Shaping a minibinder against bacterial glutamate synthase

A tryptophan, its broad ring set in a loop, is the landmark of this site on bacterial glutamate synthase. Beside it run strands bearing phenylalanine, leucine and isoleucine, and an 85-residue minibinder meets them mainly with its first helix and a long loop. All structures and binding effects here are computed rather than measured, so they may be mistaken.

The target sequence is: MHGNQGMNDAPITFRFKGTAGQSFGVWNAGGLHLRLEGDANDYVGKGMTGGKIVITPPGGSPFATEDSAIIGNTCLYGATGGKLFATGTAGERFAVRNSGAHAVVEGTGDHCCEYMTGGFVCVLGKTGYNFGSGMTGGFAYVLDLDNGFYDRVNHELVEIQRINNEAMEAYRSHLESVLAEYVEETGSEWGQNLLENLDDYLRKFWLVKPKAASLKSLLSSTRANPQ

The starting binder is: ELEVPIKSQEELFEVLSILRDNQSDRERDSELSIEIEVDFDDDSPKIHIYADDDDDDDDYDDDAASEIFRRLADAFRENGLEAEV

Co-folded model of the target and the binder:
Amino acid sequence: MHGNQGMNDAPITFRFKGTAGQSFGVWNAGGLHLRLEGDANDYVGKGMTGGKIVITPPGGSPFATEDSAIIGNTCLYGATGGKLFATGTAGERFAVRNSGAHAVVEGTGDHCCEYMTGGFVCVLGKTGYNFGSGMTGGFAYVLDLDNGFYDRVNHELVEIQRINNEAMEAYRSHLESVLAEYVEETGSEWGQNLLENLDDYLRKFWLVKPKAASLKSLLSSTRANPQ
Amino acid sequence: ELEVPIKSQEELFEVLSILRDNQSDRERDSELSIEIEVDFDDDSPKIHIYADDDDDDDDYDDDAASEIFRRLADAFRENGLEAEV
């Protein structure tokens, strides 16, 4: 046995069922793939350095995932790597101080991506206020169905732009690949609908990025994410 | 089967880390997945650990699985955790 902290080439999948409570997946690391059929609470994936956390609602749940909470507040706080996919909404302070993790959720509360320095976050639904405050690296995709997202952004250090034009094809292609992975891992019906109809929804997506960052450098930075 | 009582998310992380760090080369090469069933609503939550060979879901090699579980139980006990095979 030659295991090492987060350097395992053959990931181990752990399957959980039920309500996981606070801090599910805290300090998750390379080689640790956690799959939860159920829900969790605050601090999911806090301090994650690698691996993958996938949270899906229990089978037979009668709710629309983009409107139903599945994880709590302050999830992905201070993560440096790894992936988090949750088929439902997250609470406040999602991905605060994230420096390298990749995430897809279907909605968030206030203060999403505050002080983020790297990685990316994809929100497939409504966010709260003060989005991107202090964000100096990384980027986000946000689906803005109610046309209210502009007013929810903290515009001090970030700008938002559309991705439904020829100059943004690299980001459109990346978003499509992110949605494909998300759907494959989660089976999200909402995610599948967006993927199948992406050309129709693309005009409702925003790219959120730091004002000082170049589009080319941001996308290339997503290539190294230990799993 | 290996049974490990847990009482916190920090203890769960410790258990998962031990499992990751004690894989054999054969387990690693076979892309072995370890299935864990946990009921957090239970008064005495425990982890039940099963080995799943990607080549055949219906028929495990009993000798290889037994060796894996013995090695893991030893690693848990060396780290001060209870373990029952």

Each candidate is made from the baseline, meaning the best design so far, and is compared with it. Edited residues always belong to the binder.

What happens with methionine in place of Phe13, lysine in place of Ser17, glutamate in place of Ile36 and leucine in place of Phe40? In the first helix, Phe13 rests on target Trp27 and Ser17 grazes target Leu32. In the loop, Ile36 meets target Phe14 and Phe40 meets target Ala20. Predicted binding is essentially unchanged, and the baseline stays. The binder shifts, with Met13 against target Val26, Glu36 hardly engaged, and Leu40 lying along target Phe16 to Ala20. Gains around position 40 may offset losses elsewhere.

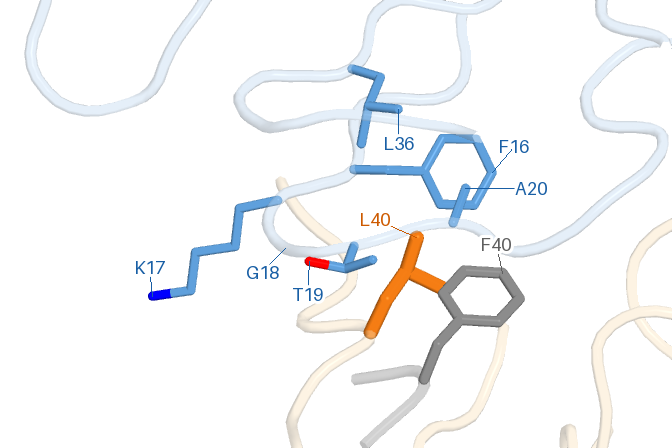
Leucine (new, orange) in place of Phe40 (old, gray), with target Phe16 to Ala20 and Leu36 in blue. Dashes in these pictures mark polar contacts in a single prediction; the text counts only contacts that most of the models share.

How does phenylalanine fare in place of Leu12, a helix residue that leans on target Phe16? The edit is expected to hurt, and no reliable bound arrangement emerges. Two aromatic rings can pair well, but this space may be too tight for a rigid ring.

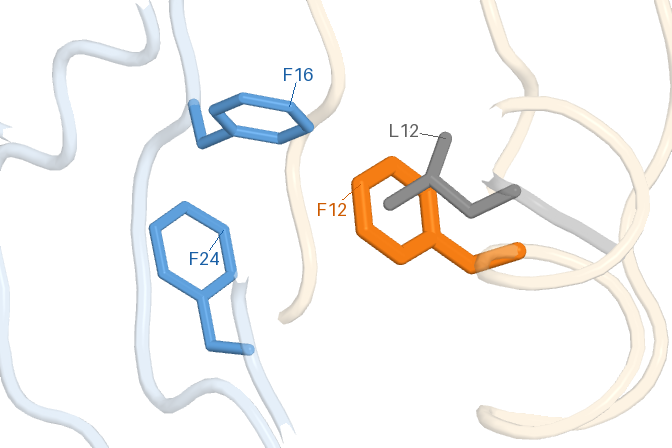
Phenylalanine in place of Leu12, near target Phe16 and Phe24.

What about asparagine in place of Phe13, valine in place of both Leu19 and Gln23, and leucine in place of Ile36? Phe13 touches target Trp27, Leu19 and Ile36 share target Phe14, and Gln23, just past the helix, meets target Ile12. Predicted binding stays about the same, so none is kept. In a shifted arrangement, Asn13 and Val23 make little or no contact, while Val19 and Leu36 both reach target Ile12 and Phe14. Added packing on the strand may compensate for the lost tryptophan contact.

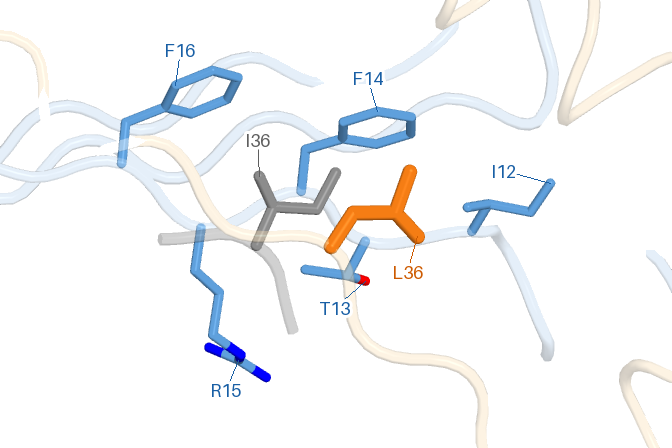
Leucine in place of Ile36, beside target Ile12 to Phe16.

Suppose a candidate has asparagine in place of Gln9, lysine in place of Leu12, histidine in place of Ser17 and tyrosine in place of Ile34: what follows? Gln9, early in the helix, hydrogen-bonds to the backbone of target Ala20 and Gln22. Leu12 and Ser17 lie by target Phe16 and Leu32, and the strand residue Ile34 touches target Ile12. The set is computed to be unfavorable, with no dependable placement. Burying a charge at position 12 is a plausible cause, though the edits cannot be separated.

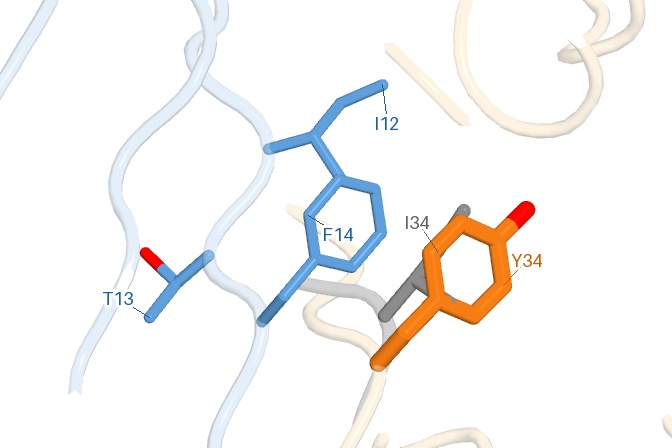
Tyrosine in place of Ile34, with target Ile12, Thr13 and Phe14.

What comes of isoleucine in place of Val15, a helix residue with no lasting target contact? Predicted binding is greatly improved, and this candidate becomes the baseline. Ile15 has no lasting contact either, but binder Gln9, Asp39 and Phe40 now reach target Phe24, Lys17 and Thr19, respectively. The extra carbon may adjust the binder's own packing and seat its helix and loop better, though direct contacts do not explain the gain.

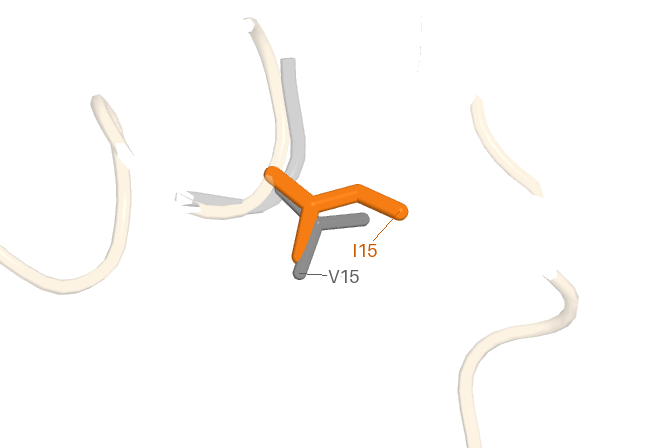
Isoleucine in place of Val15, with no target residue near enough to draw.

And leucine in place of Ile36, this time alone, where the loop meets target Phe14? Predicted binding is reduced. Leu36 keeps that contact and adds a backbone hydrogen bond with target Arg15, so the contacts offer no clear reason. An added hydrogen bond need not mean a better design.

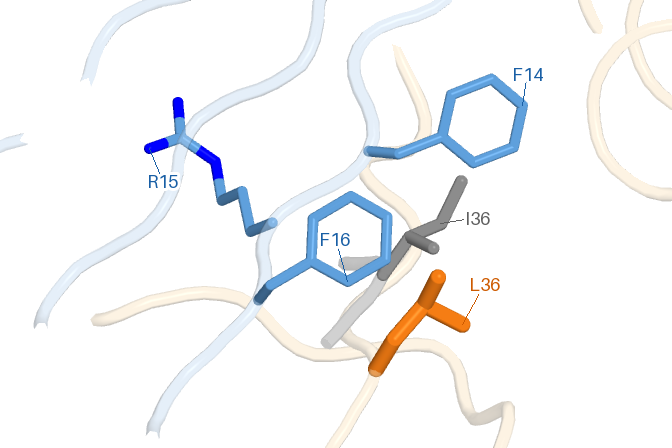
Leucine in place of Ile36 by target Phe14, Arg15 and Phe16, with the old binder laid onto the new arrangement.

How does the design respond to valine in place of Leu16, which sits mid-helix against target Phe14 and Leu32? This is expected to hurt badly. Val16 still touches both, but the binder moves, and its Gln9 loses the hydrogen bond to target Ala20 along with contact to target Ser23 and Phe24. The shorter side chain may pull the helix out of position, and valine's branching near the backbone also suits helices less well.

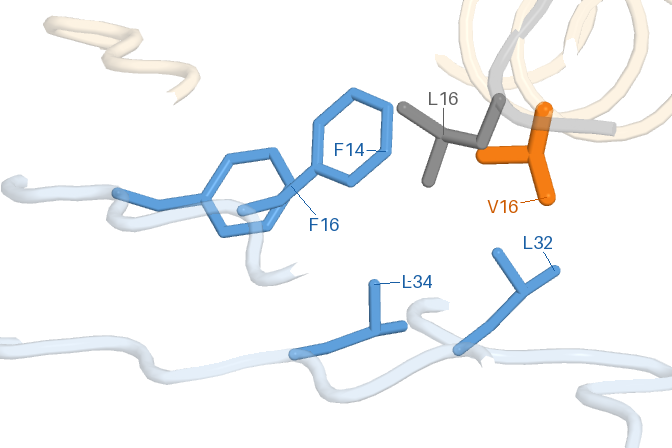
Valine in place of Leu16, among target Phe14, Phe16, Leu32 and Leu34.

What do we get from tyrosine in place of Arg20, asparagine in place of Asp21, arginine in place of Gln23 and proline in place of Ile36? Near the helix end, Arg20 hydrogen-bonds to the backbone of target Gly30 and lies on target Gly31 and Leu32, while Asp21 brushes target Gly3 and Asn4. Gln23 and Ile36 touch target Ile12 and Phe14. The combination is computed to be favorable, and all four edits enter the baseline. Tyr20 covers target Ile12, Gly31 and Leu32. Arg23 forms a salt bridge with target Asp9 and a hydrogen bond to the backbone of target Ala10, while Asn21 and Pro36 make little or no contact. A flat ring plausibly suits that nonpolar patch, but no single edit can take the credit.

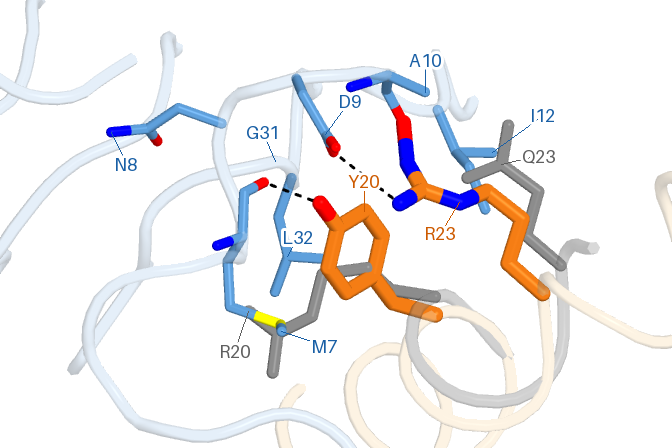
Tyrosine in place of Arg20 and arginine in place of Gln23, with target residues including Asp9, Ala10, Ile12, Gly31 and Leu32.

What of histidine in place of Gln9, lysine in place of both Ser17 and Asp41, and arginine in place of Val38? Gln9 bonds to target Ala20, and Ser17 skims target Leu32. In the loop, Val38 pairs its backbone with target Arg15 and Lys17 and touches target Phe16, while Asp41 bonds to the backbone of target Thr19. Predicted binding is sharply reduced, and the binder finds no convincing position. Disturbing the helix and loop anchors together may be responsible.

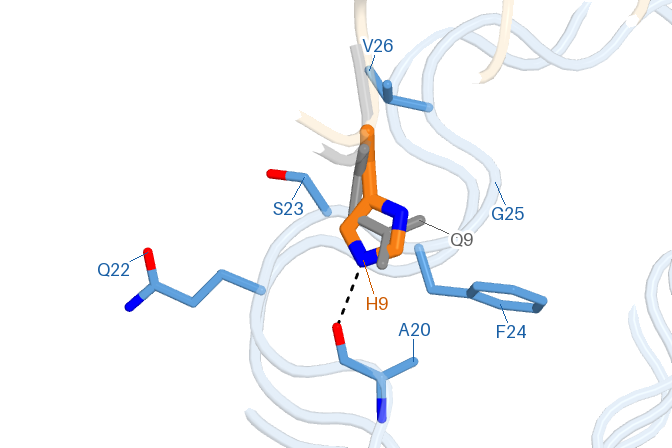
Histidine in place of Gln9, near target Ala20 and Gln22 to Val26.

What does one hydroxyl do, with tyrosine in place of Phe13, whose ring now nestles against target Trp27, Asn28 and Leu32? It is computed to be strongly unfavorable. Tyr13 trades that packing for a hydrogen bond to the backbone of target Ser23, the binder shifts, and its Gln9 lets go of target Ala20. The hydroxyl's need for a partner probably draws the ring from its seat.

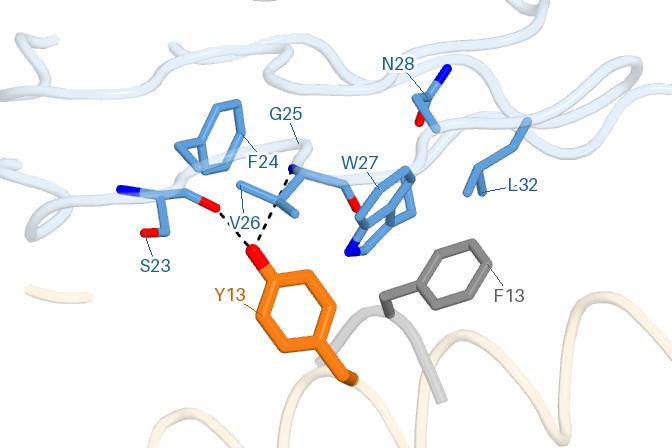
Tyrosine in place of Phe13, with target Ser23 to Asn28 and Leu32.

How about valine in place of Arg23, which bridges to target Asp9, bonds to target Ala10 and touches target Ile12? The edit is expected to help, and it joins the baseline. Val23 hydrogen-bonds through its backbone to target Asn8, and binder Tyr20, Asp25 and Arg28 gain contacts with target Pro11, Asn8 and Ile12, respectively. A compact residue may let its neighbors settle closer, outweighing an exposed salt bridge. Val23 also appears in an earlier neutral combination, so its value may depend on context.

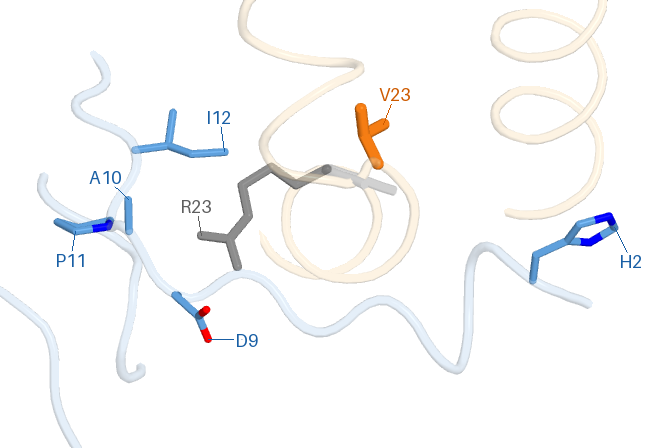
Valine in place of Arg23, beside target His2 and Asp9 to Ile12.

What if arginine stands in place of Phe13, against target Trp27, Asn28 and Leu32? Predicted binding is greatly reduced, with no trustworthy bound structure. A charged group is costly to take out of water, and this largely nonpolar spot probably offers little in return.

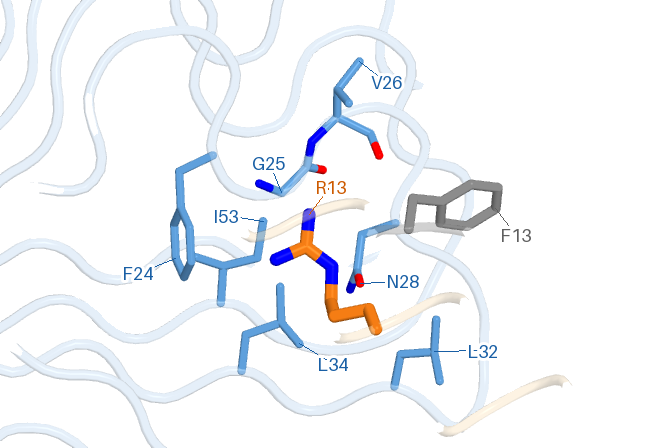
Arginine in place of Phe13, laid onto the earlier design's arrangement, with target residues including Phe24, Val26, Asn28 and Leu32.

Where do we end up with alanine in place of Gln9, aspartate in place of both Glu37 and Phe40, and tyrosine in place of Asp41? Gln9 and Asp41 bond to the target backbone, binder Glu37 forms a salt bridge with target Lys17, and Phe40 sits among target Phe16, Thr19, Ala20, Phe24 and Leu36. The set is expected to hurt severely, and the binder's placement becomes uncertain. A charge in the hydrophobic seat of Phe40 is one suspect among several.

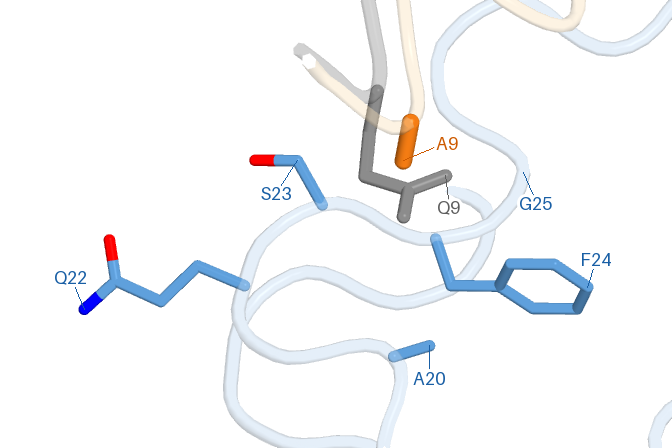
Alanine in place of Gln9, laid onto the earlier design's arrangement, by target Ala20 and Gln22 to Gly25.

What follows from arginine in place of Glu27, which lies in the second helix without a persistent target contact? Predicted binding is reduced. Arg27 also stays off the target, while binder Asp25 and Arg28 lose their packing against target Asn8 and Ile12. Reversing the charge next to Arg28 may unsettle this part of the binder.

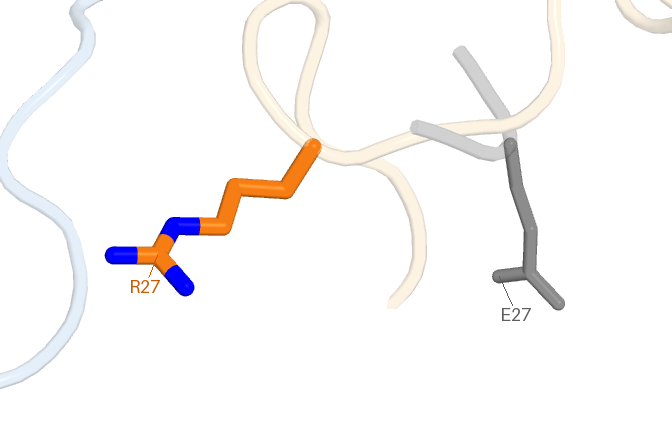
Arginine in place of Glu27, with the old binder laid onto the new arrangement and no target residue near enough to draw.

How does phenylalanine in place of Leu12 fare on the present baseline, where the leucine still meets target Phe16? It is computed to be strongly unfavorable, again without a reliable placement. The same direction in two backgrounds strengthens the inference that room here is limited.

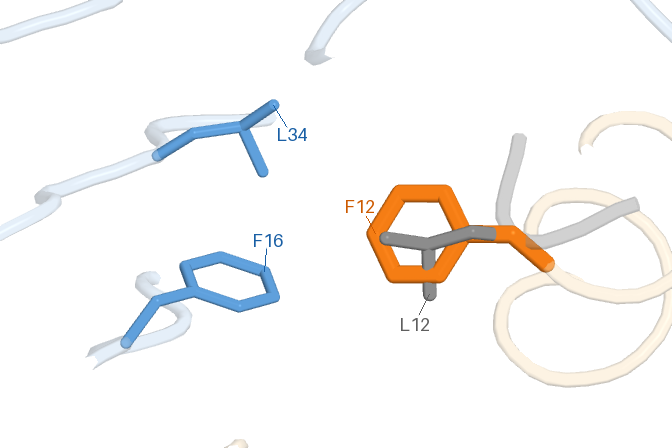
Phenylalanine in place of Leu12, near target Phe16 and Leu34.

What is the effect of valine in place of Phe40, whose ring extends from target Phe16 and Thr19 to target Ala20, Phe24 and Leu36? Predicted binding falls steeply. Val40 keeps the backbone hydrogen bond with target Lys17 but no longer reaches target Ala20, Phe24 or Leu36. The binder shifts, and its Gln9 loses the bond to target Ala20. Since leucine is tolerated here in an earlier combination, reach may matter more than aromaticity.

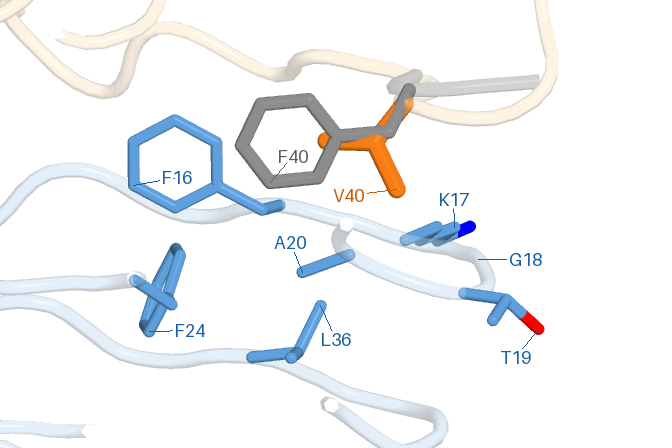
Valine in place of Phe40, with target Phe16 to Ala20, Phe24 and Leu36.

What about threonine in place of Gln9, glycine in place of Glu10, valine in place of Asp25 and tryptophan in place of Glu37? The old residues engage target Ala20, Val26, Asn8 and Lys17, respectively. This candidate is computed to be unfavorable. Thr9 preserves the bond to target Ala20, but Gly10 and Val25 only skim the target, and Trp37 rests on target Arg15 with no salt bridge. Lost polar contacts and a helix-loosening glycine could each contribute.

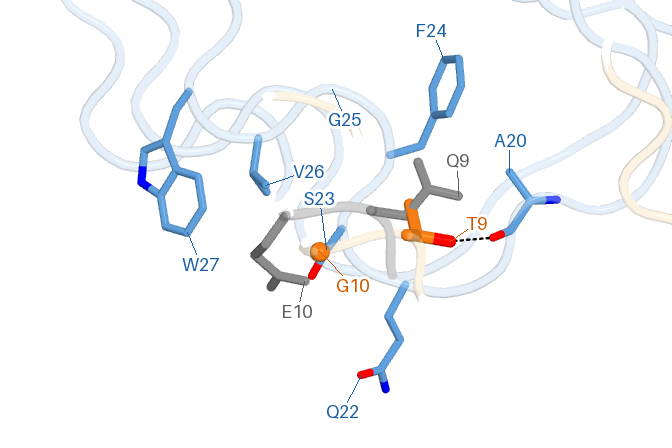
Threonine in place of Gln9 and glycine in place of Glu10, with target Ala20 and Gln22 to Trp27.

The best design overall is therefore the baseline carrying Ile15, Tyr20, Asn21, Val23 and Pro36. Its predicted binding is greatly improved over the start, and its interface is modelled with confidence.

Its sequence is: ELEVPIKSQEELFEILSILYNNVSDRERDSELSIEPEVDFDDDSPKIHIYADDDDDDDDYDDDAASEIFRRLADAFRENGLEAEV

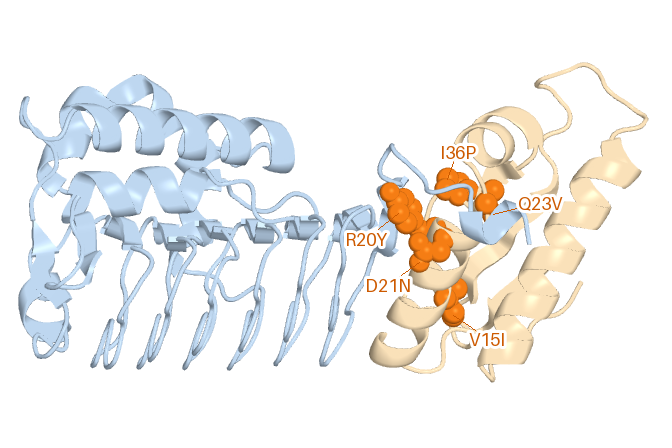
The whole final complex, with the target pale blue, the binder pale orange and the side chains that differ from the start as orange spheres.

So what does this target want from a binder? The predictions favor a closely fitted nonpolar helix face: leucine at 12 against target Phe16, phenylalanine at 13 against target Trp27, and leucines at 16 and 19 over target Phe14. At one end, position 9 appears to need a side chain that can hydrogen-bond to the backbone of target Ala20, a bond lost in several of the poorest candidates. At the other, the predictions prefer valine to arginine at 23 and, as part of a group of edits, favor tyrosine at 20. Isoleucine at 15 is favored despite having no lasting target contact.

Along the loop, the favored design pairs the backbones of Val38 and Phe40 with the target strand, sets a large hydrophobic side chain at 40, and keeps Glu37 and Asp41 for polar contacts with target Lys17 and Thr19. The predictions argue against a ring at 12, tyrosine or arginine at 13, shortening 16 or 40 to valine, and reversing the charge at 27.